The target is ribosomal protein S8 from the fungus Ceraceosorus, or possibly one domain of it. Its binding site combines helix surfaces with an exposed strand edge and a neighboring stretch of strand and loop.

Target sequence: MLAHDLCAMIQNGARGRIRSVPLPFTKRALNLSSVLLKHGFLYNVTLGTHEGPSPSSWHQATSDGSRKIWLDIKYTSDQSPVLRQLNVVSKPSKRIFVDEKDLLLLCTGRRAAFVPPFRTGEIGIVDAGEHGWCEAREAIERKWQGELVARAM

Starting minibinder, 63 residues: DDDDDDDDDDDLSAYFRRVMRISAAYMKRKRPGTKWRLVSFGPNNAIVRDEDGKLHKVKIPPQ

Computed backbone of the complex, before any changes:
């Protein structure tokens, strides 16, 4: 499943005020979920199946297609999602790769790599290859580079 | 990757692998020889269930 589909599923769930959103149990979904979780956009992730968050059902499912992760969307007291926007950046039609200089420009209010700078409270989600996915400022600190998958605020 | 959860850890995200590794070390110490399964995980903890149905909260330190 492409990053575009994952971002759409999460954003649609948040707009619909859904408590928990199912994603496939895949490396991409786990990476995306981990970055969002670390940055306070999600409460928790629970193992389950397409029928719901159920860890016993997840462990009993021997077929790979029935396993899901369930992302608990974080909401403020006024019932608005903490995750206001989750937009894919790199697309098959135009892949966006960023090095640490590009990321520094984007994090300090300047455009780079054909994209506008990150806004206040916005994070960039970077696929740093063998290092996994990380946030843009983490990538700068570690001198990593890779694909700018998405931005979240 | 639509493989089973008992596949090689290299097929999964780094954070998920870390959750599993820390949970395994915790359960080896807390209840040696007892089977367990991951239930859920947050930004700094994970919940595991052992074969007796008991839940354990495992701290996941920040990197």
């Amino acid at each position: 499943m492409l990053a575009h589909d994952l971002c759409a599923m999460i954003q649609n769930g948040a707009r619909g005020r859904i408590r928990s959103v199912p994603l496939p149990f895949t490396k991409r979904a786990l990476n995306l979920s981990s970055v969002l979780l670390k940055h306070g956009f999600l409460y928790n992730v629970t193992l389950g199946t397409h029928e719901g968050p159920s860890p016993s059902s997840w462990h009993q499912a021997t077929s790979d297609g029935s396993r899901k992760i369930w992302l608990d969307i974080k909401y403020t007291s006024d019932q608005s999602p903490v995750l206001r926007q989750l937009n894919v950046v790199s697309k098959p039609s135009k892949r966006i790769f960023v090095d640490e200089k590009d990321l520094l420009l984007l994090c300090t209010g300047r455009r780079a790599a054909f994209v506008p700078p990150f806004r206040t409270g916005e994070i960039g989600i970077v696929d740093a290859g063998e290092h996994g996915w990380c946030e843009a400022r983490e990538a700068i600190e570690r001198k990593w580079q890779g694909e700018l998958v998405a931005r979240a605020m | 990757d639509d493989d089973d959860d008992d596949d090689d850890d290299d097929d999964l995200s780094a954070y998920f692998r870390r959750v599993m590794r820390i949970s395994a070390a915790y359960m080896k110490r807390k209840r040696p020889g007892t089977k367990w399964r991951l239930v859920s995980f947050g930004p700094n903890n994970a919940i595991v269930r052992d074969e007796d149905g008991k839940l354990h909260k495992v701290k996941i330190p920040p990197q």

All structures and outcomes described here are computed predictions, and none has been measured in an experiment.

In the starting model, binder residues L12, S13, Y15 and F16 lie against target F25, L30, N31 and S34, while the binder's first strand pairs with target V45 and L47. Each variant is compared with the parent sequence, meaning the best design up to that point.

The first variant changes S to E at position 13, a binder loop residue that rests on target L30 and N31. Predicted affinity falls sharply. The binder can no longer be placed with confidence, perhaps because a longer, charged side chain fits poorly against this helix.

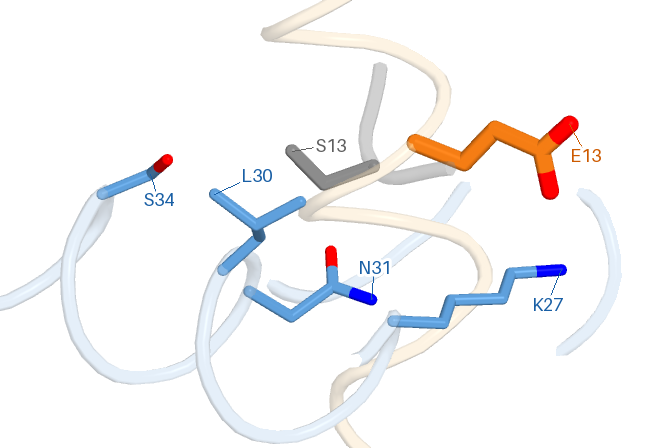
S to E at position 13, laid onto the parent's pose, with the old side chain gray, the new one orange and target K27, L30, N31 and S34 blue. Throughout, dashed lines are the polar contacts of just the one model drawn; the description keeps to bonds found in a majority of the models.

Binder S40, in the first strand, touches target T46. With S to H at position 40, the modelled interaction gets weaker. No reliable pose emerges, and one possibility is that the ring is too bulky to sit beside the paired strands.

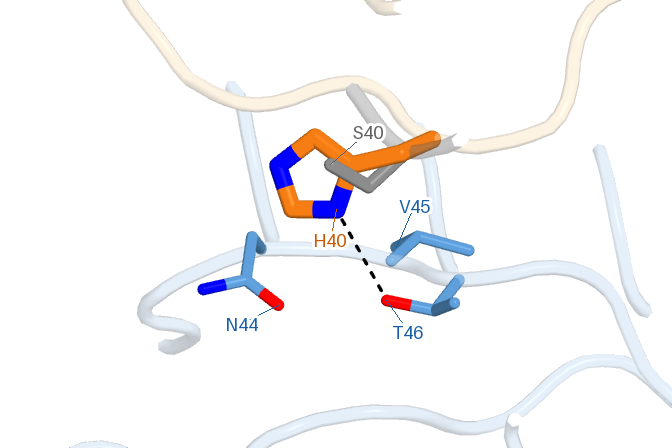
S to H at position 40, with target N44, V45 and T46.

L to A at position 38 shortens a strand residue that lies against target L47 and hydrogen bonds through its backbone to target H59. This variant comes out far behind in the prediction. Its placement is uncertain, which suggests that leucine's hydrophobic bulk helps anchor the strand.

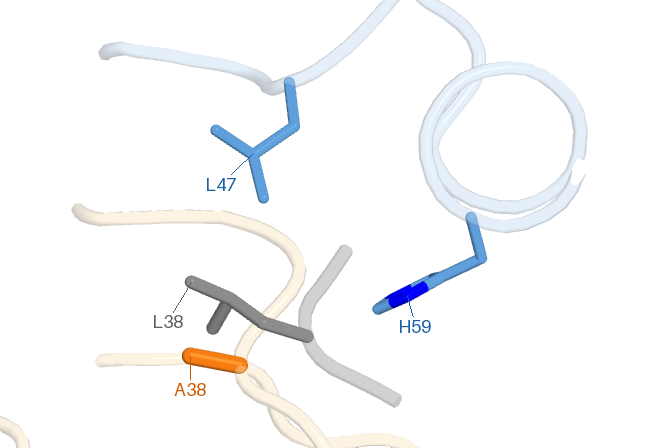
L to A at position 38, with target L47 and H59.

In the binder's first helix, Y to K at position 15 replaces a ring that contacts target S34. The result is expected to be a weaker binder. It adopts a different pose in which lysine has no lasting partner, so a flexible, charged chain seems a poor substitute for the ring.

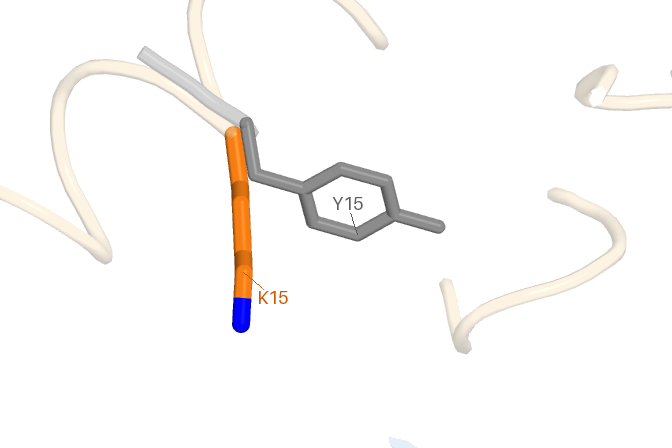
Y to K at position 15, with the parent laid onto the new pose.

D to G at position 11 removes a loop side chain that only grazes target K27. Predicted affinity rises, and this variant becomes the parent sequence. Glycine grazes K27 too, so the contacts do not explain the gain, though added backbone freedom may contribute.

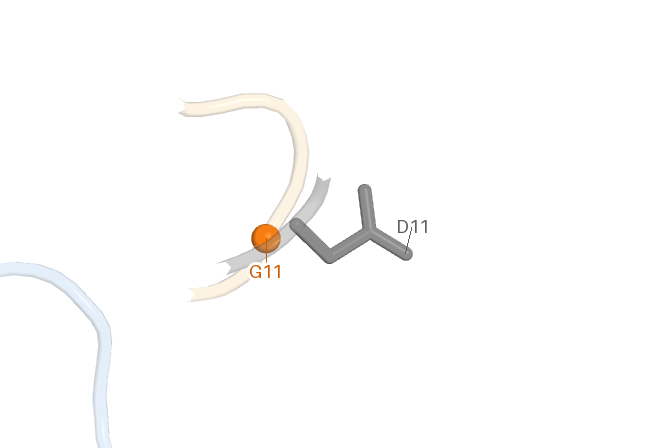
D to G at position 11 of the binder.

G to P at position 11 alters the same residue, still in marginal contact with target K27. The mutation is predicted to be strongly deleterious. The pose shifts: proline meets target E130, binder L12 reaches K27, and binder S13 and R17 gain hydrogen bonds to N31 and H131. Meanwhile binder L12 and F16 leave target F25, and S13 leaves L30. Proline's rigidity may force an unfavorable loop shape that the new contacts cannot offset.

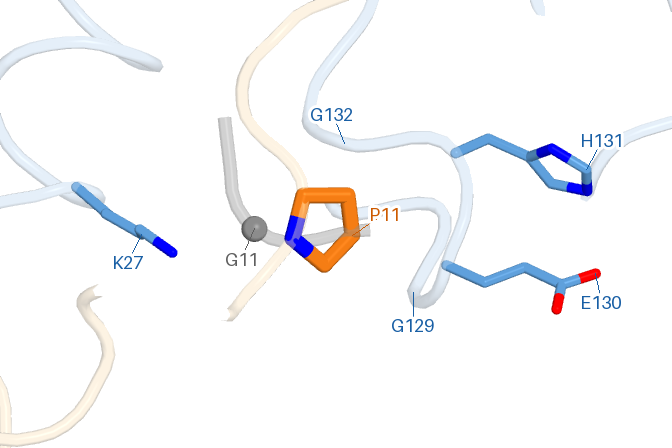
G to P at position 11, with the parent laid onto the new pose near target K27 and G129 to G132.

Binder F16 sits against target F25 and L30, and F to Y at position 16 adds a hydroxyl to its ring. The change is predicted to be neutral and is not kept. Tyrosine has the same partners, suggesting that the shared ring does the work.

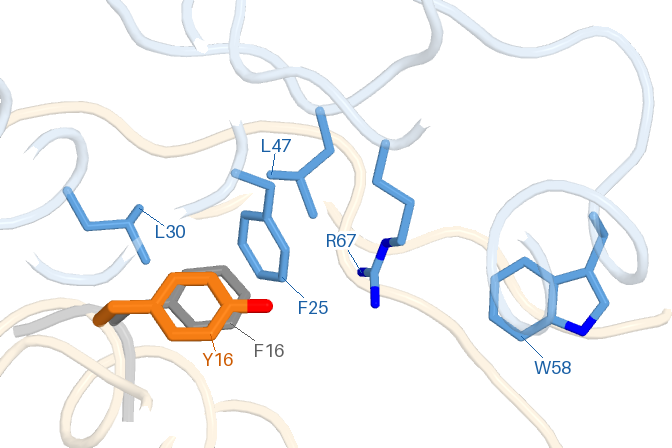
F to Y at position 16, with target F25, L30, L47, W58 and R67.

L to R at position 38 puts a charge where the binder meets target L47. The modelled interaction gets much weaker, with no dependable pose. Taken with the alanine variant, this points to a need for both size and nonpolar character.

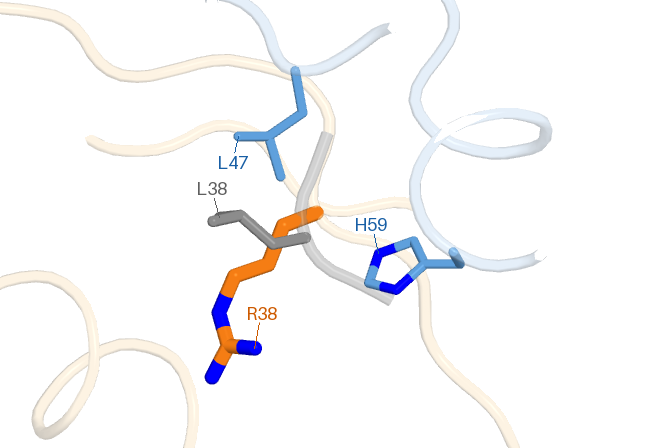
L to R at position 38, with target L47 and H59.

At the binder's C terminus, Q to L at position 63 replaces a residue that brushes target R142. The variant comes out behind in the prediction. Leucine finds no stable contact, but so faint an original interaction explains little of the decline.

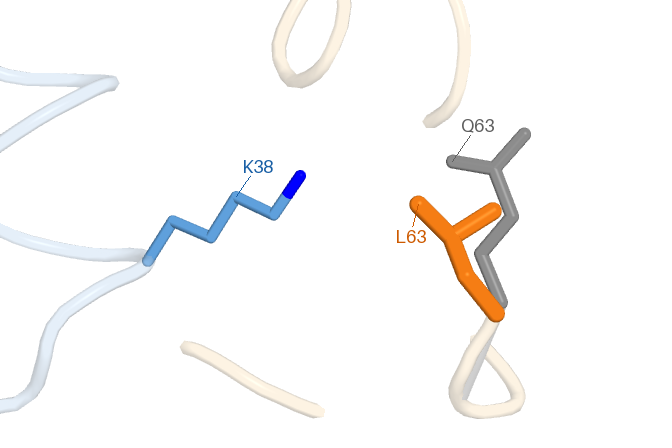
Q to L at position 63, with the parent laid onto the new pose near target K38.

V to S at position 39 changes a strand residue that pairs with the backbone of target L47 and leans on P55. Predicted affinity falls. Both contacts persist, so the cause may be serine's smaller nonpolar surface or its lower preference for strands.

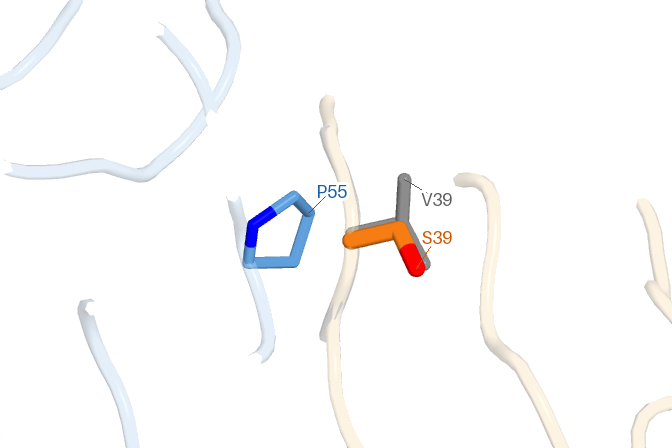
V to S at position 39, with target P55.

In the binder's acidic tail, D to E at position 4 lengthens a residue with no consistent target partner. Predicted affinity is about level, and the parent sequence stays. Glutamate only skims target K27, as might be expected of a loose tail whose charge is unchanged.

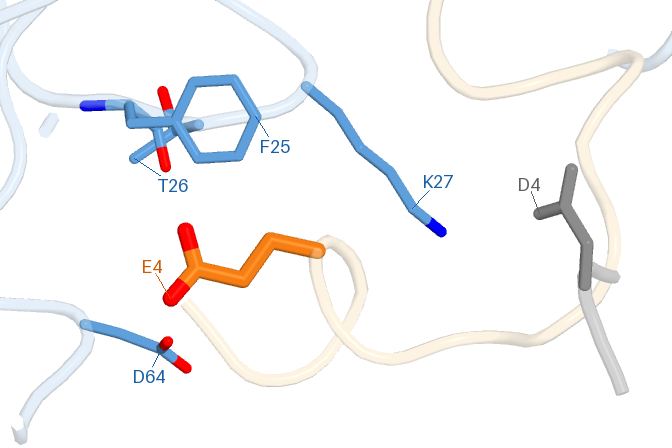
D to E at position 4, with the parent laid onto the new pose near target F25, T26, K27 and D64.

F to R at position 16 exchanges the ring lying on target F25 and L30 for a charged chain. This is expected to be a far weaker binder, and it has no well-defined pose. Since tyrosine is tolerated, this hydrophobic patch probably prefers an uncharged ring.

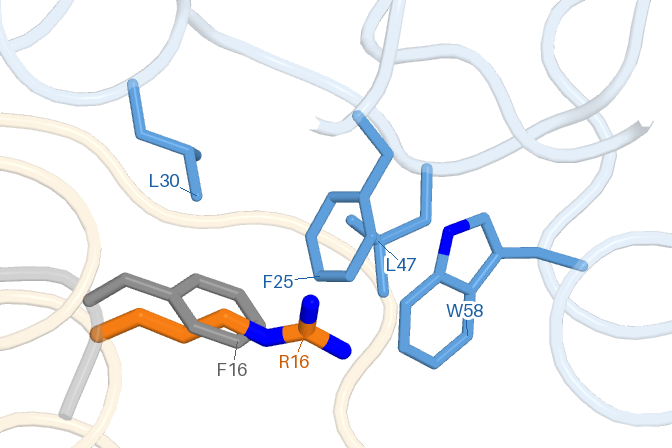
F to R at position 16, laid onto the parent's pose with target F25, L30, L47 and W58.

Y to F at position 15 takes the hydroxyl off the ring that touches target S34. The modelled interaction gets much stronger, and the mutation joins G11 in the parent sequence. The pose shifts, seating F15 against target L37 and K38. The binder's loop backbone gains hydrogen bonds, from D10 to target K27 and from G11 to target N31 and the E130 backbone. Binder L12 gives up its packing with F25, as does S13 with L30 and N31. A fully nonpolar ring probably suits L37 and the hydrocarbon stem of K38 better than tyrosine or lysine does.

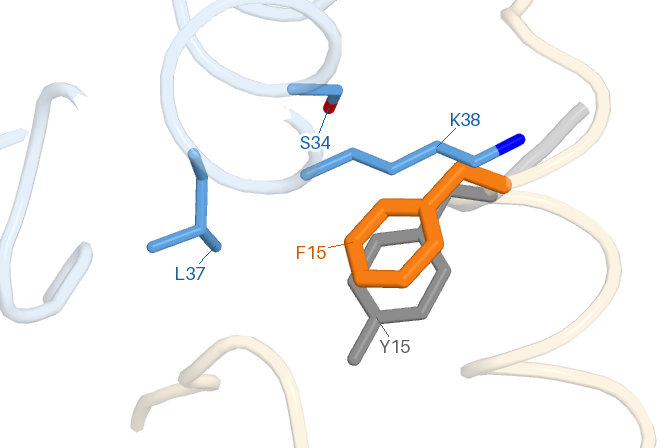
Y to F at position 15, with the previous parent laid onto the new pose near target S34, L37 and K38.

In this parent, binder R17 hydrogen bonds to the backbone of target H131. R to Q at position 17 lowers predicted affinity steeply. Glutamine holds no target contact, and binder L12 comes off target L30. Although glutamine can donate hydrogen bonds, it may lack the necessary reach or charge.

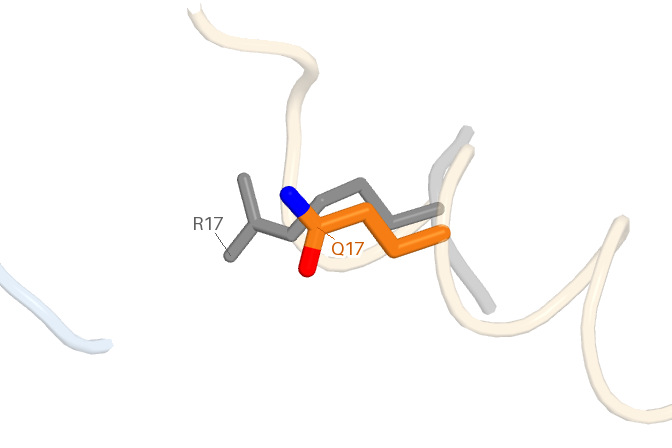
R to Q at position 17, with the parent laid onto the new pose.

F to L at position 41 replaces a ring nestled among target L30, L37 and V45, on a residue that also pairs with the V45 backbone. The variant comes out far behind in the prediction. Leucine keeps only the backbone pairing, and the bonds from binder D10 to K27 and G11 to E130 disappear. The larger, flat ring seems needed to bridge the target's helix and strand.

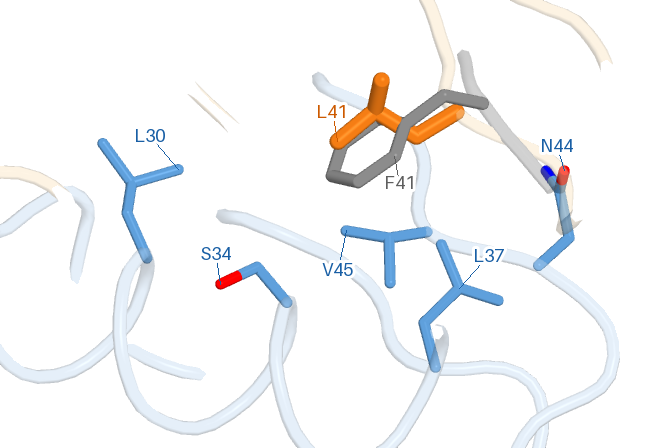
F to L at position 41, with target L30, S34, L37, N44 and V45.

D to Y at position 10 alters a loop residue whose backbone bonds to target K27. The modelled interaction is essentially unchanged, and aspartate is retained. Tyrosine hardly meets K27, while binder V39 regains contact with target P55. Either these changes cancel or the K27 bond matters little.

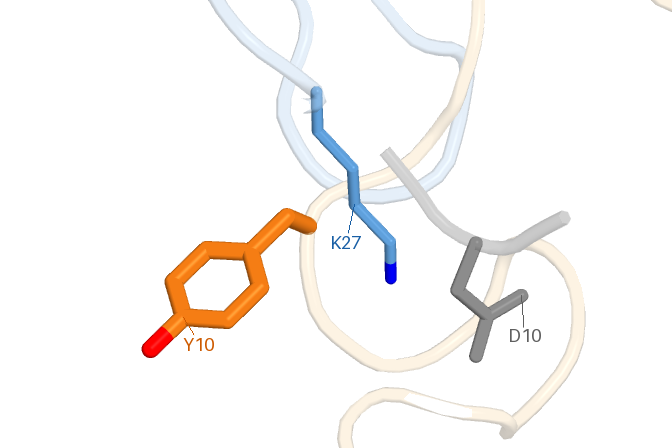
D to Y at position 10, with the parent laid onto the new pose near target K27.

R to F at position 17 puts an aromatic ring in place of the side chain bonded to the target H131 backbone. This is predicted to be highly deleterious. The ring has no steady partner, binder G11 loses its bond to E130, and binder F41 parts from L30. Phenylalanine's side chain cannot donate a hydrogen bond, which likely accounts for the loss.

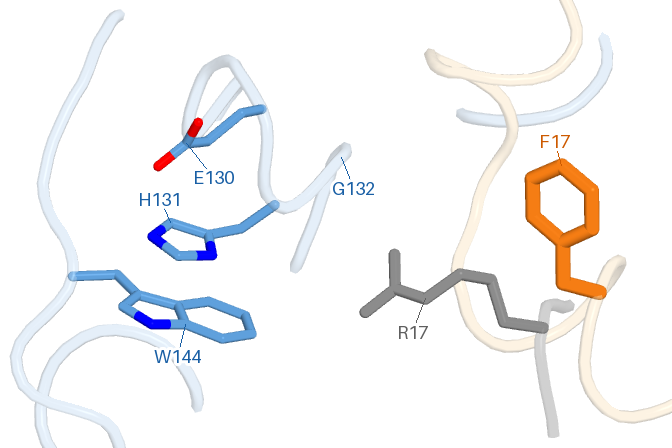
R to F at position 17, with target E130, H131, G132 and W144.

R to H at position 17 replaces the same link to target H131 with a polar ring. Predicted affinity falls a long way. Histidine makes no lasting contact, while binder R37 moves from target W58 to H59 and binder V39 meets P55. All three replacements lose the H131 bond, suggesting that it depends on arginine's long reach and charged tip.

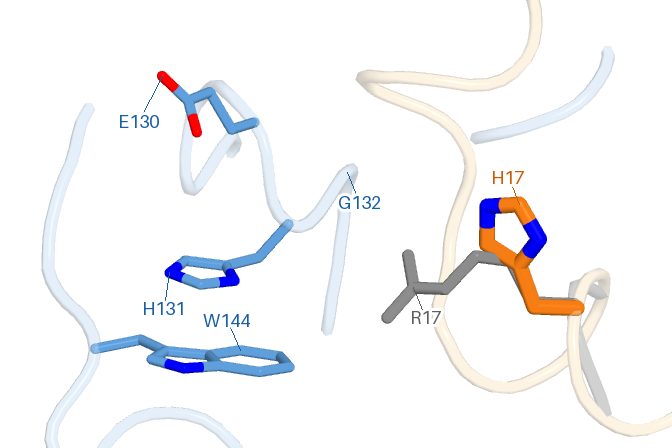
R to H at position 17, with target E130, H131, G132 and W144.

The best design overall carries D to G at position 11 and Y to F at position 15. Its interface is modelled with confidence, and it is expected to be a much stronger binder than the starting design.

Final sequence: DDDDDDDDDDGLSAFFRRVMRISAAYMKRKRPGTKWRLVSFGPNNAIVRDEDGKLHKVKIPPQ

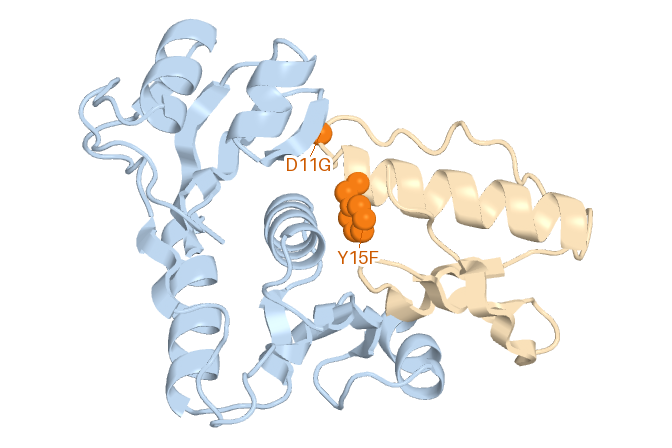
The final complex, with the target pale blue, the binder pale orange and the side chains that differ from the start as orange spheres.

Against this target, the predictions favor a hydrophobic center: phenylalanine at binder position 15 for target L37 and K38, phenylalanine or tyrosine at 16 for L30, leucine at 38 for L47, and phenylalanine at 41 for L30, L37 and V45. They favor a strand paired with target V45 and L47, with valine at 39 and a small serine at 40. Near target E130 and H131, they prefer a flexible glycine at binder position 11 and arginine at 17. Positions 4 and 10 tolerate the replacements tried.

The predictions argue against charge at binder positions 13, 15, 16 and 38, smaller side chains at 38, 39 and 41, proline at 11, histidine at 40, leucine at 63, and giving up the arginine at 17.